Mutating a nanobody against bacterial ribosomal protein uS8

The target is the bacterial small ribosomal subunit protein uS8: MDKVANLLISIKNAYRSSKTPILVKTSKYKLEILKILKKYKYIIDFKKVEDSNVEIVLDTENRIDMPIKRDSKPGRRLYIRSKDIYLPRKGIIILSTSKGLKESREAKKEKIGGEKLFSIIE

The starting nanobody, numbered sequentially like the target, is: QVQLQESGGGLVQAGGSLRLSCAASGSTEKDGTMGWYRQAPGKQRELVAVITPVTDFIADSVKGRFTISRDNAKNTVYLQMDSLRPEDTAVYYCNAKDVGNYKVRYWGQGTQVTVSS

This is the structural model for those sequences.
């Protein structure tokens, strides 16, 4: 089961239906993804709630979509060396690295490669 | 159908406080999500705070200075604004969404908050 894709799709669908807040099951890895989405303002905030759930608040009044591209999948992993990292002019690319989740600009500055997980390219 | 009425705005000096109220009438669900937005001239409307049945959220730009609360008996949501700054100057709007159809949303008319230096 691709838990990362499920989280990102849930957020995308919530924006498209103007639904906020949304409640999703969480994991340590999903919480790290949410921290990045908040840092880059793709979500407003999130808080852990009962039964290993997280409540996520979206800015549905100012955003109607989160255009995601899921690059690595369970059957096909995409790994990128640090020198090959492409820096998008708009949006973000998220890598899973030996030092945790990094945005592409951060990863390139630190000269760290990793698995290209997903992109939000506007 | 829901009607929202904001009150409590006004002119205040920097460092001061205001308490905004949003009274809801009509067939609101008591477990509904309500929020406060603000819009300064020439700027995009931004979320300030949200209250849900289980928790609340405060935008980072006002964290530590603003709090949101709800009085379910009065069907009223409050925004307590402390340590106000000139950049908090805006029209503040209360918002609610229809529980049965999230595309239906309710807005108040807005209340002006002006913070002078």
């Amino acid at each position: 089961m691709d838990k990362v894709a499920n989280l990102l799709i849930s957020i995308k669908n919530a924006y498209r239906s103007s639904k906020t807040p949304i409640l999703v099951k969480t994991s340590k890895y999903k919480l790290e993804i949410l921290k990045i989405l908040k840092k880059y303002k793709y979500i407003i905030d999130f808080k852990k709630v009962e039964d290993s759930n997280v409540e996520i608040v979206l800015d549905t009044e100012n955003r109607i979509d989160m255009p995601i591209k899921r690059d690595s999948k369970p059957g096909r992993r995409l790994y990128i060396r640090s020198k090959d990292i492409y820096l998008p002019r708009k949006g973000i690319i998220i890598l899973s690295t030996s030092k945790g989740l990094k945005e592409s600009r951060e990863a390139k500055k630190e000269k760290i490669g990793g698995e290209k997980l997903f992109s939000i390219i506007e | 159908q829901v009607q929202l009425q904001e009150s409590g705005g006004g002119l205040v000096q920097a460092g001061g406080s205001l308490r905004l109220s949003c009274a809801a009438s009509g067939s609101t669900e008591k477990d509904g999500t309500m929020g406060w937005y603000r819009q300064a001239p020439g700027k995009q409307r931004e979320l300030v705070a949200v209250i849900t049945p289980v928790t609340d959220f405060i935008a980072d730009s006002v964290k530590g200075r603003f709090t949101i609360s709800r009085d379910n008996a009065k069907n009223t949501v409050y925004l307590q604004m402390d340590s106000l700054r000139p950049e908090d100057t805006a029209v503040y709007y209360c918002n609610a969404k229809d529980v049965g159809n999230y595309k239906v949303r309710y807005w108040g008319q807005g209340t002006q908050v002006t913070v002078s230096s």

Nothing here comes from experiment; all structures and effects on binding are computational predictions.

1. The first design combines T52R, Y102N and R105Q. The nanobody's T52 touches target P21 and hydrogen-bonds to E55, Y102 rests on target K19, and R105 bonds to target S18 and E61. It would seem that these mutations leave predicted affinity far lower. No reliable pose emerges, perhaps because arginine crowds position 52 while glutamine gives up the salt bridge to E61.

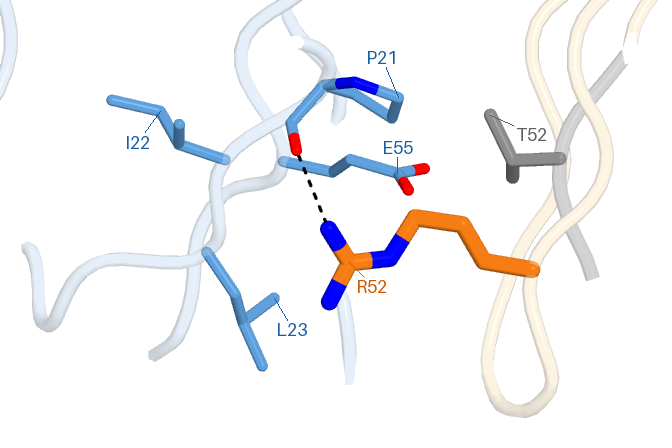
T52R, with the old side chain gray, the new one orange, and target P21, L23 and E55 blue. Here and below, any dashes link polar atoms that lie close in one sampled model; the description keeps to bonds found in a majority of the models.

2. T52S and F57A shrink two CDR2 residues, the threonine on target P21 and E55 and the ring across target D45, F46, K47, E55 and V57. According to the prediction, this variant binds about as well as the start, which remains the incumbent. S52 keeps only P21, and A57 only V57. New hydrogen bonds from nanobody T33 and Y37 to target T20 and D59 may compensate.

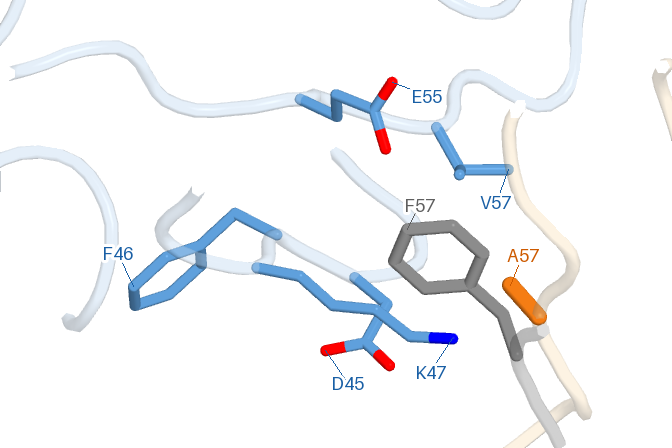
F57A against target D45, F46, K47, E55 and V57.

3. F57M replaces the same ring, and N95D alters a residue that grazes target E61. Upon these mutations, the modelled complex forms far less readily, with no dependable pose. Since the ring was dispensable in design 2, I suspect repulsion between D95 and E61, though neither mutation is isolated.

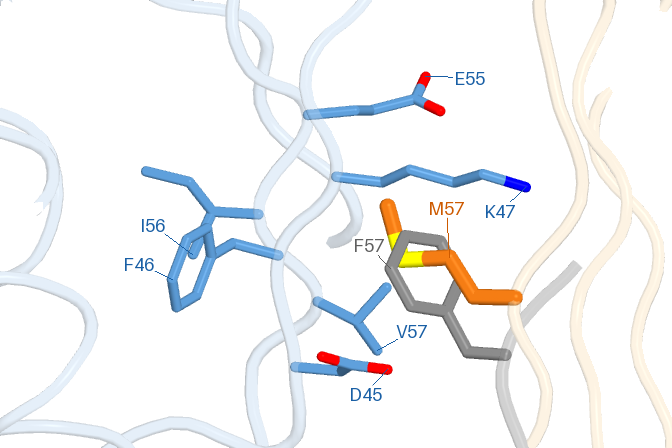
F57M beside target D45, F46, K47 and V57.

4. T33A, T55K and F57N change the threonine on target P21, the threonine hydrogen-bonded to target K47, and the ring again. Predicted affinity comes out far lower, and the nanobody cannot be placed with confidence. A lysine facing K47 is one plausible cause.

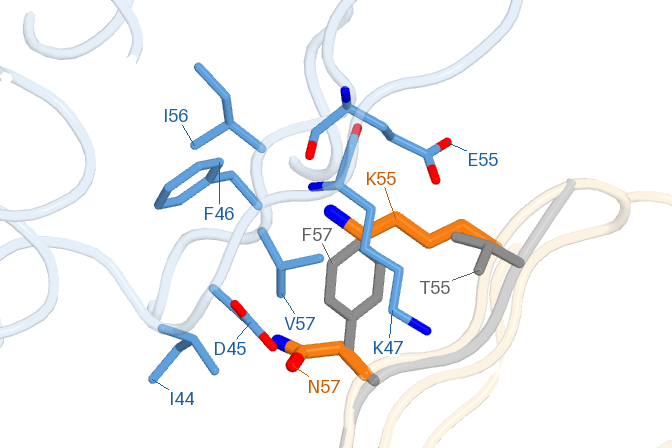
F57N and T55K, overlaid on the earlier pose, near target D45, K47 and E55.

5. V54Y enlarges a CDR2 valine that only brushes target V49 and E55. The variant is predicted to bind much like the incumbent and is not kept. The tyrosine lies against target L23 and E55, but nanobody K103 leaves target S17, so gains and losses may cancel.

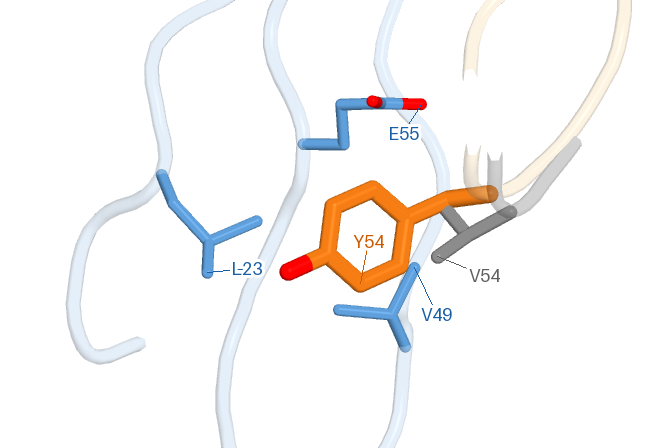
V54Y with target L23, V49 and E55.

6. V50S, T55Y and Y102L replace residues touching target V57, K47 and K19, respectively. With these mutations, the computed complex forms far less readily and has no trustworthy pose. Serine may sacrifice hydrophobic packing, or tyrosine may be too large at 55; the effects cannot be separated.

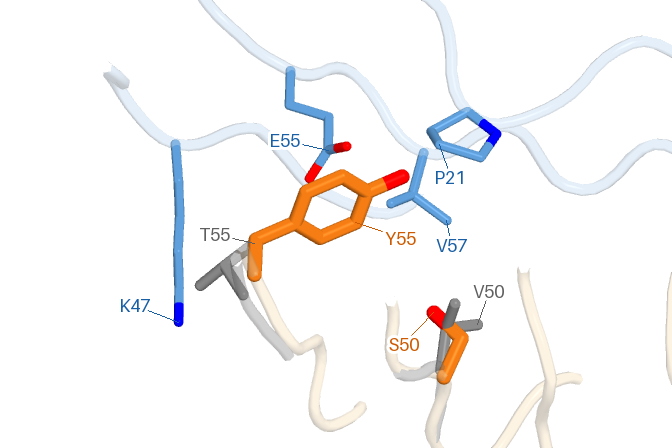
T55Y and V50S, overlaid on the earlier pose, near target K47, E55 and V57.

7. T55I removes the hydroxyl from the threonine hydrogen-bonded to target K47. It would seem that this leaves predicted affinity higher, and the design becomes the incumbent. I55 covers target D45, F46, K47, E55 and V57, the patch previously held by nanobody F57, which shifts to target I44 and D45. The backbone of nanobody V54 now bonds to K47. A branched hydrocarbon probably suits this strand surface, where even charged residues offer nonpolar stems.

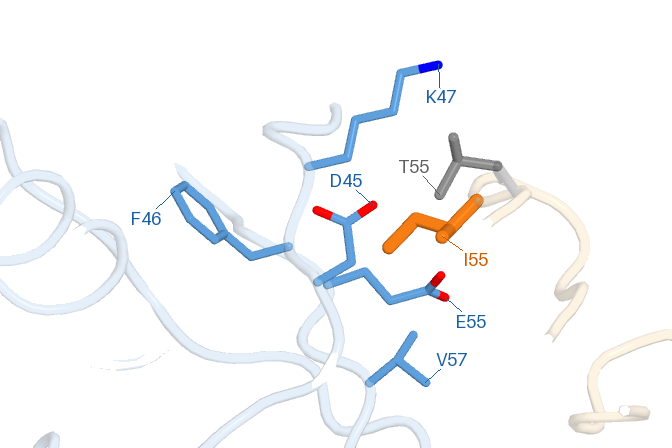
T55I, with the old nanobody overlaid on the new pose, at target D45, F46, K47, E55 and V57.

8. I55T takes the isoleucine off that patch, while Y102R replaces a ring resting on target K19 and T20. According to the prediction, this variant binds far worse than the incumbent, with no reliable pose. It differs from the start only by Y102R, so beyond the lost packing, a positive charge near K19 probably hurts.

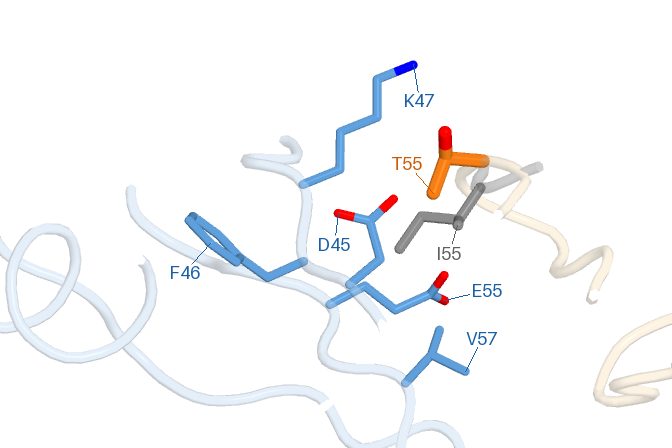
I55T, overlaid on the earlier pose, at target F46, K47 and V57.

9. T52I, F57Y and K97Y come together. T52 hydrogen-bonds to target E55, F57 lies on target I44 and D45, and K97 bonds to target S18 and pairs with E61. Upon these mutations, the modelled complex forms far less readily, without a convincing pose. Losing the lysine's polar network could explain it, as could crowding at 52.

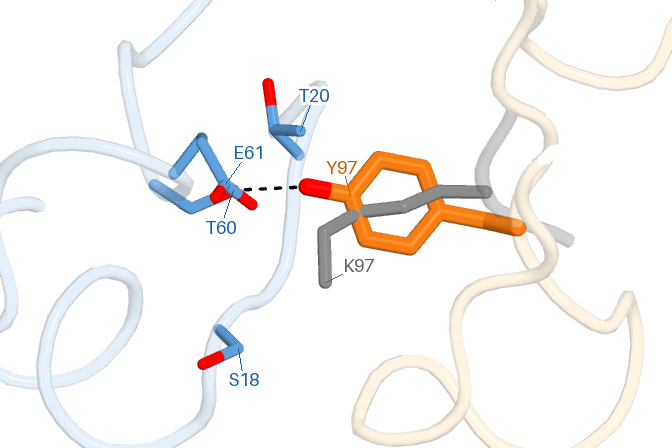
K97Y among target S18, T20, T60 and E61.

10. V54K changes the valine against target V49 and E55, and R105H the arginine salt-bridged to target E61. The pair appears to leave predicted affinity lower. K54 keeps the valine's contacts, whereas H105 offers E61 a hydrogen bond in place of the salt bridge, which is the likelier cost.

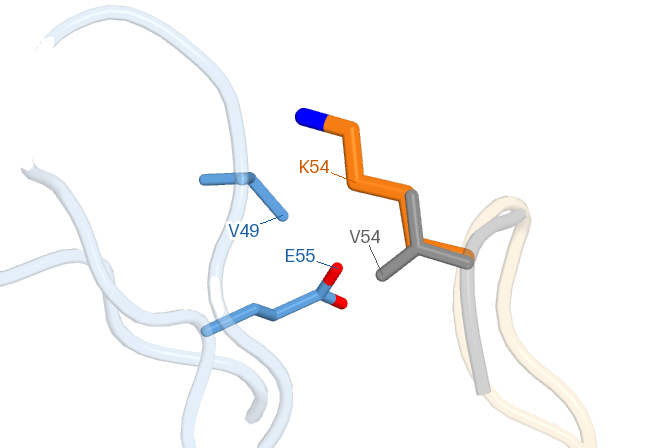
V54K beside target V49 and E55.

11. F57Y alters the ring on target I44 and D45, N95S a contact with target E61, and Y102F the ring on target K19 and T20. This variant is predicted to bind worse than the incumbent. Both rings stay engaged, but S95 lets go of E61, and nanobody K97 and R45 lose their bonds to it. Loosening that cluster probably explains the drop.

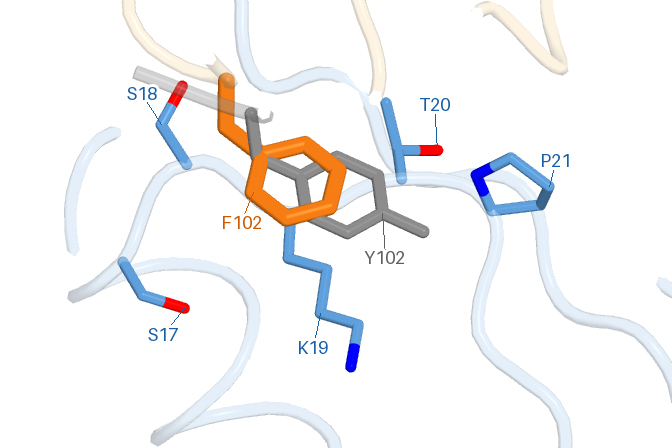
Y102F along target S17 to P21.

12. V50L, I55R and Y102F change a valine skimming target I44 and V57, the isoleucine on the strand patch, and the ring on target K19 and T20. Upon these mutations, the complex is expected to form less readily. R55 gains a salt bridge to target E55 but sits near the positive K47 and abandons D45, F46 and V57, apparently a poor trade.

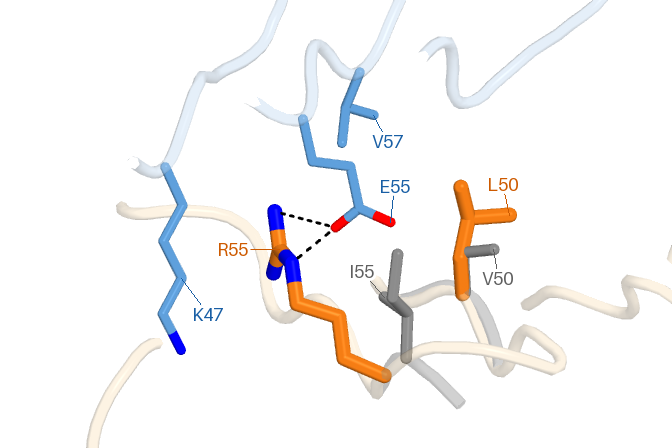
I55R and V50L, with the old nanobody overlaid on the new pose, near target K47, E55 and V57.

13. V54Y returns, now that the valine rests on target V49 and E55 and its backbone bonds to target K47. It would seem that predicted affinity stays about where it was, and the incumbent stands. Tyrosine reproduces those contacts, suggesting that its extra bulk finds little to do.

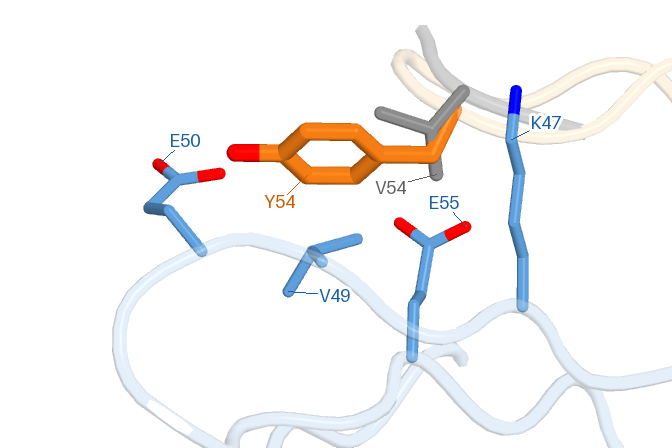
V54Y near target K47, V49, E50 and E55.

14. T52F puts a ring in place of the threonine hydrogen-bonded to target E55. According to the prediction, the variant binds far worse than the incumbent, and no credible pose remains. This single mutation implicates position 52 directly: the site probably lacks room, consistent with the earlier arginine and isoleucine designs.

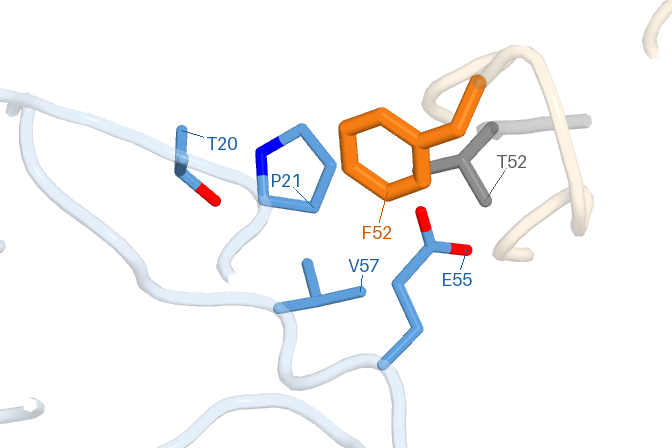
T52F among target T20, P21, E55 and V57.

15. G32N changes a CDR1 glycine with no stable target contact, and F57A trims the ring on target I44 and D45. With both, the modelled complex forms more readily, and they join T55I in the incumbent. N32 makes no lasting contact and A57 keeps D45, while nanobody V50, Y37 and R45 gain contacts with target I44, D59 and N62, respectively. Removing the ring may let the nanobody settle closer, though G32N could also contribute.

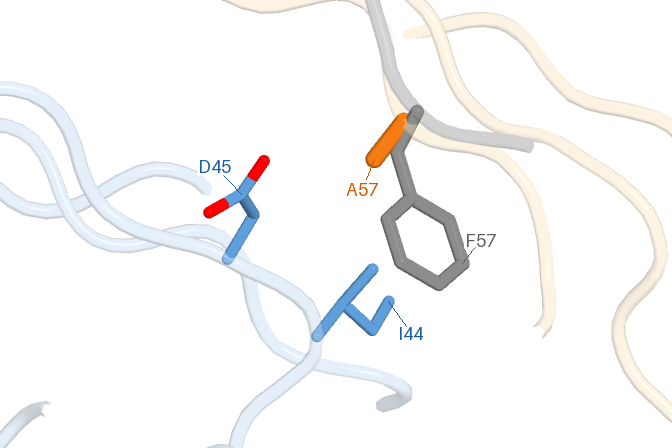
F57A beside target I44 and D45.

16. V54Y is made in this new background, where the valine touches target K47 and E55. Predicted affinity seems essentially unchanged, so valine stays. Y54 adds packing against target V49 and a backbone hydrogen bond to K47; the contacts do not explain why these bring no benefit.

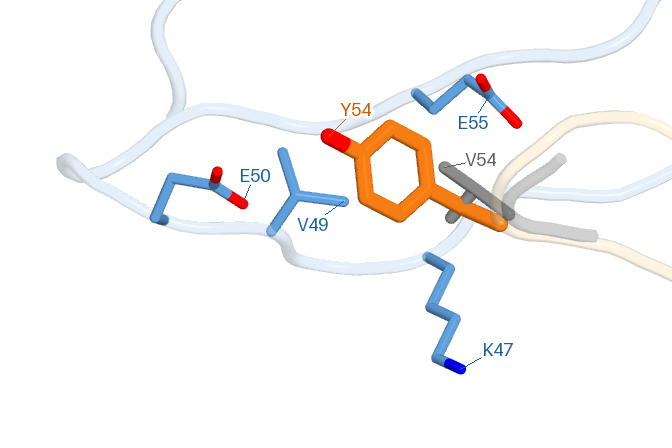
V54Y with target K47, V49, E50 and E55.

17. T52N exchanges the threonine bonded to target E55 for an amide. The variant is predicted to bind about as well as the incumbent and is not carried forward. N52 preserves the hydrogen bond, and a compact polar residue appears to be enough here.

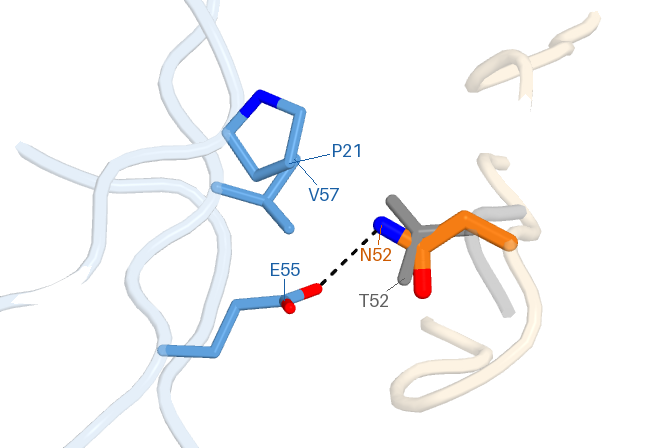
T52N near target P21, E55 and V57.

18. T33L, V99N and K103P alter three loosely engaged residues: T33 grazes target T20 and P21, V99 has no steady partner, and K103 brushes target S17. Upon these mutations, the computed complex forms more readily, and all three are kept. L33 lies against target T20, P21 and V57, N99 hydrogen-bonds to the backbone of T20 and P21, and both N99 and P103 touch target K19. This grip on the loop probably outweighs the contacts that nanobody K97 and Y102 give up, but no single mutation can be credited.

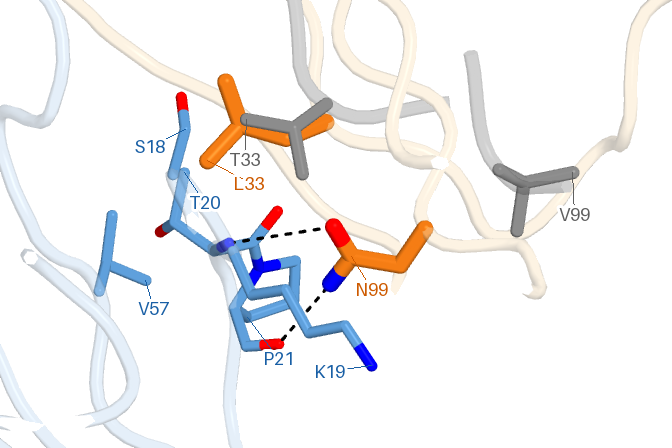
T33L and V99N with target K19, T20, P21 and V57.

The best design overall is design 18, carrying G32N, T33L, T55I, F57A, V99N and K103P. It is predicted to bind far better than the start, through a confidently modelled interface.

Its sequence is: QVQLQESGGGLVQAGGSLRLSCAASGSTEKDNLMGWYRQAPGKQRELVAVITPVIDAIADSVKGRFTISRDNAKNTVYLQMDSLRPEDTAVYYCNAKDNGNYPVRYWGQGTQVTVSS

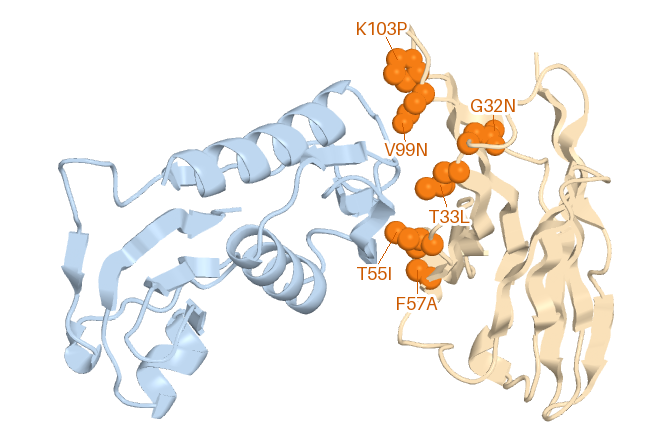
The final complex, with the target pale blue, the nanobody pale orange and the mutated side chains as orange spheres.

The predictions favor a branched hydrophobic residue at nanobody position 55, covering the target strands around F46, K47 and V57. Alongside it, 52 should stay compact and polar near target E55, 57 can be as small as alanine, and 54 gains nothing from tyrosine. On the target's K19 to P21 loop, they favor, as a set, leucine at 33, a hydrogen-bonding asparagine at 99 and proline at 103. They also favor keeping the nanobody's positive K97 and R105 on target E61, supported by framework Y37, R45 and W107. They disfavor bulk at 52 and, less certainly because those mutations came in combinations, positive charge at 55 or 102 and changes that weaken the cluster around E61.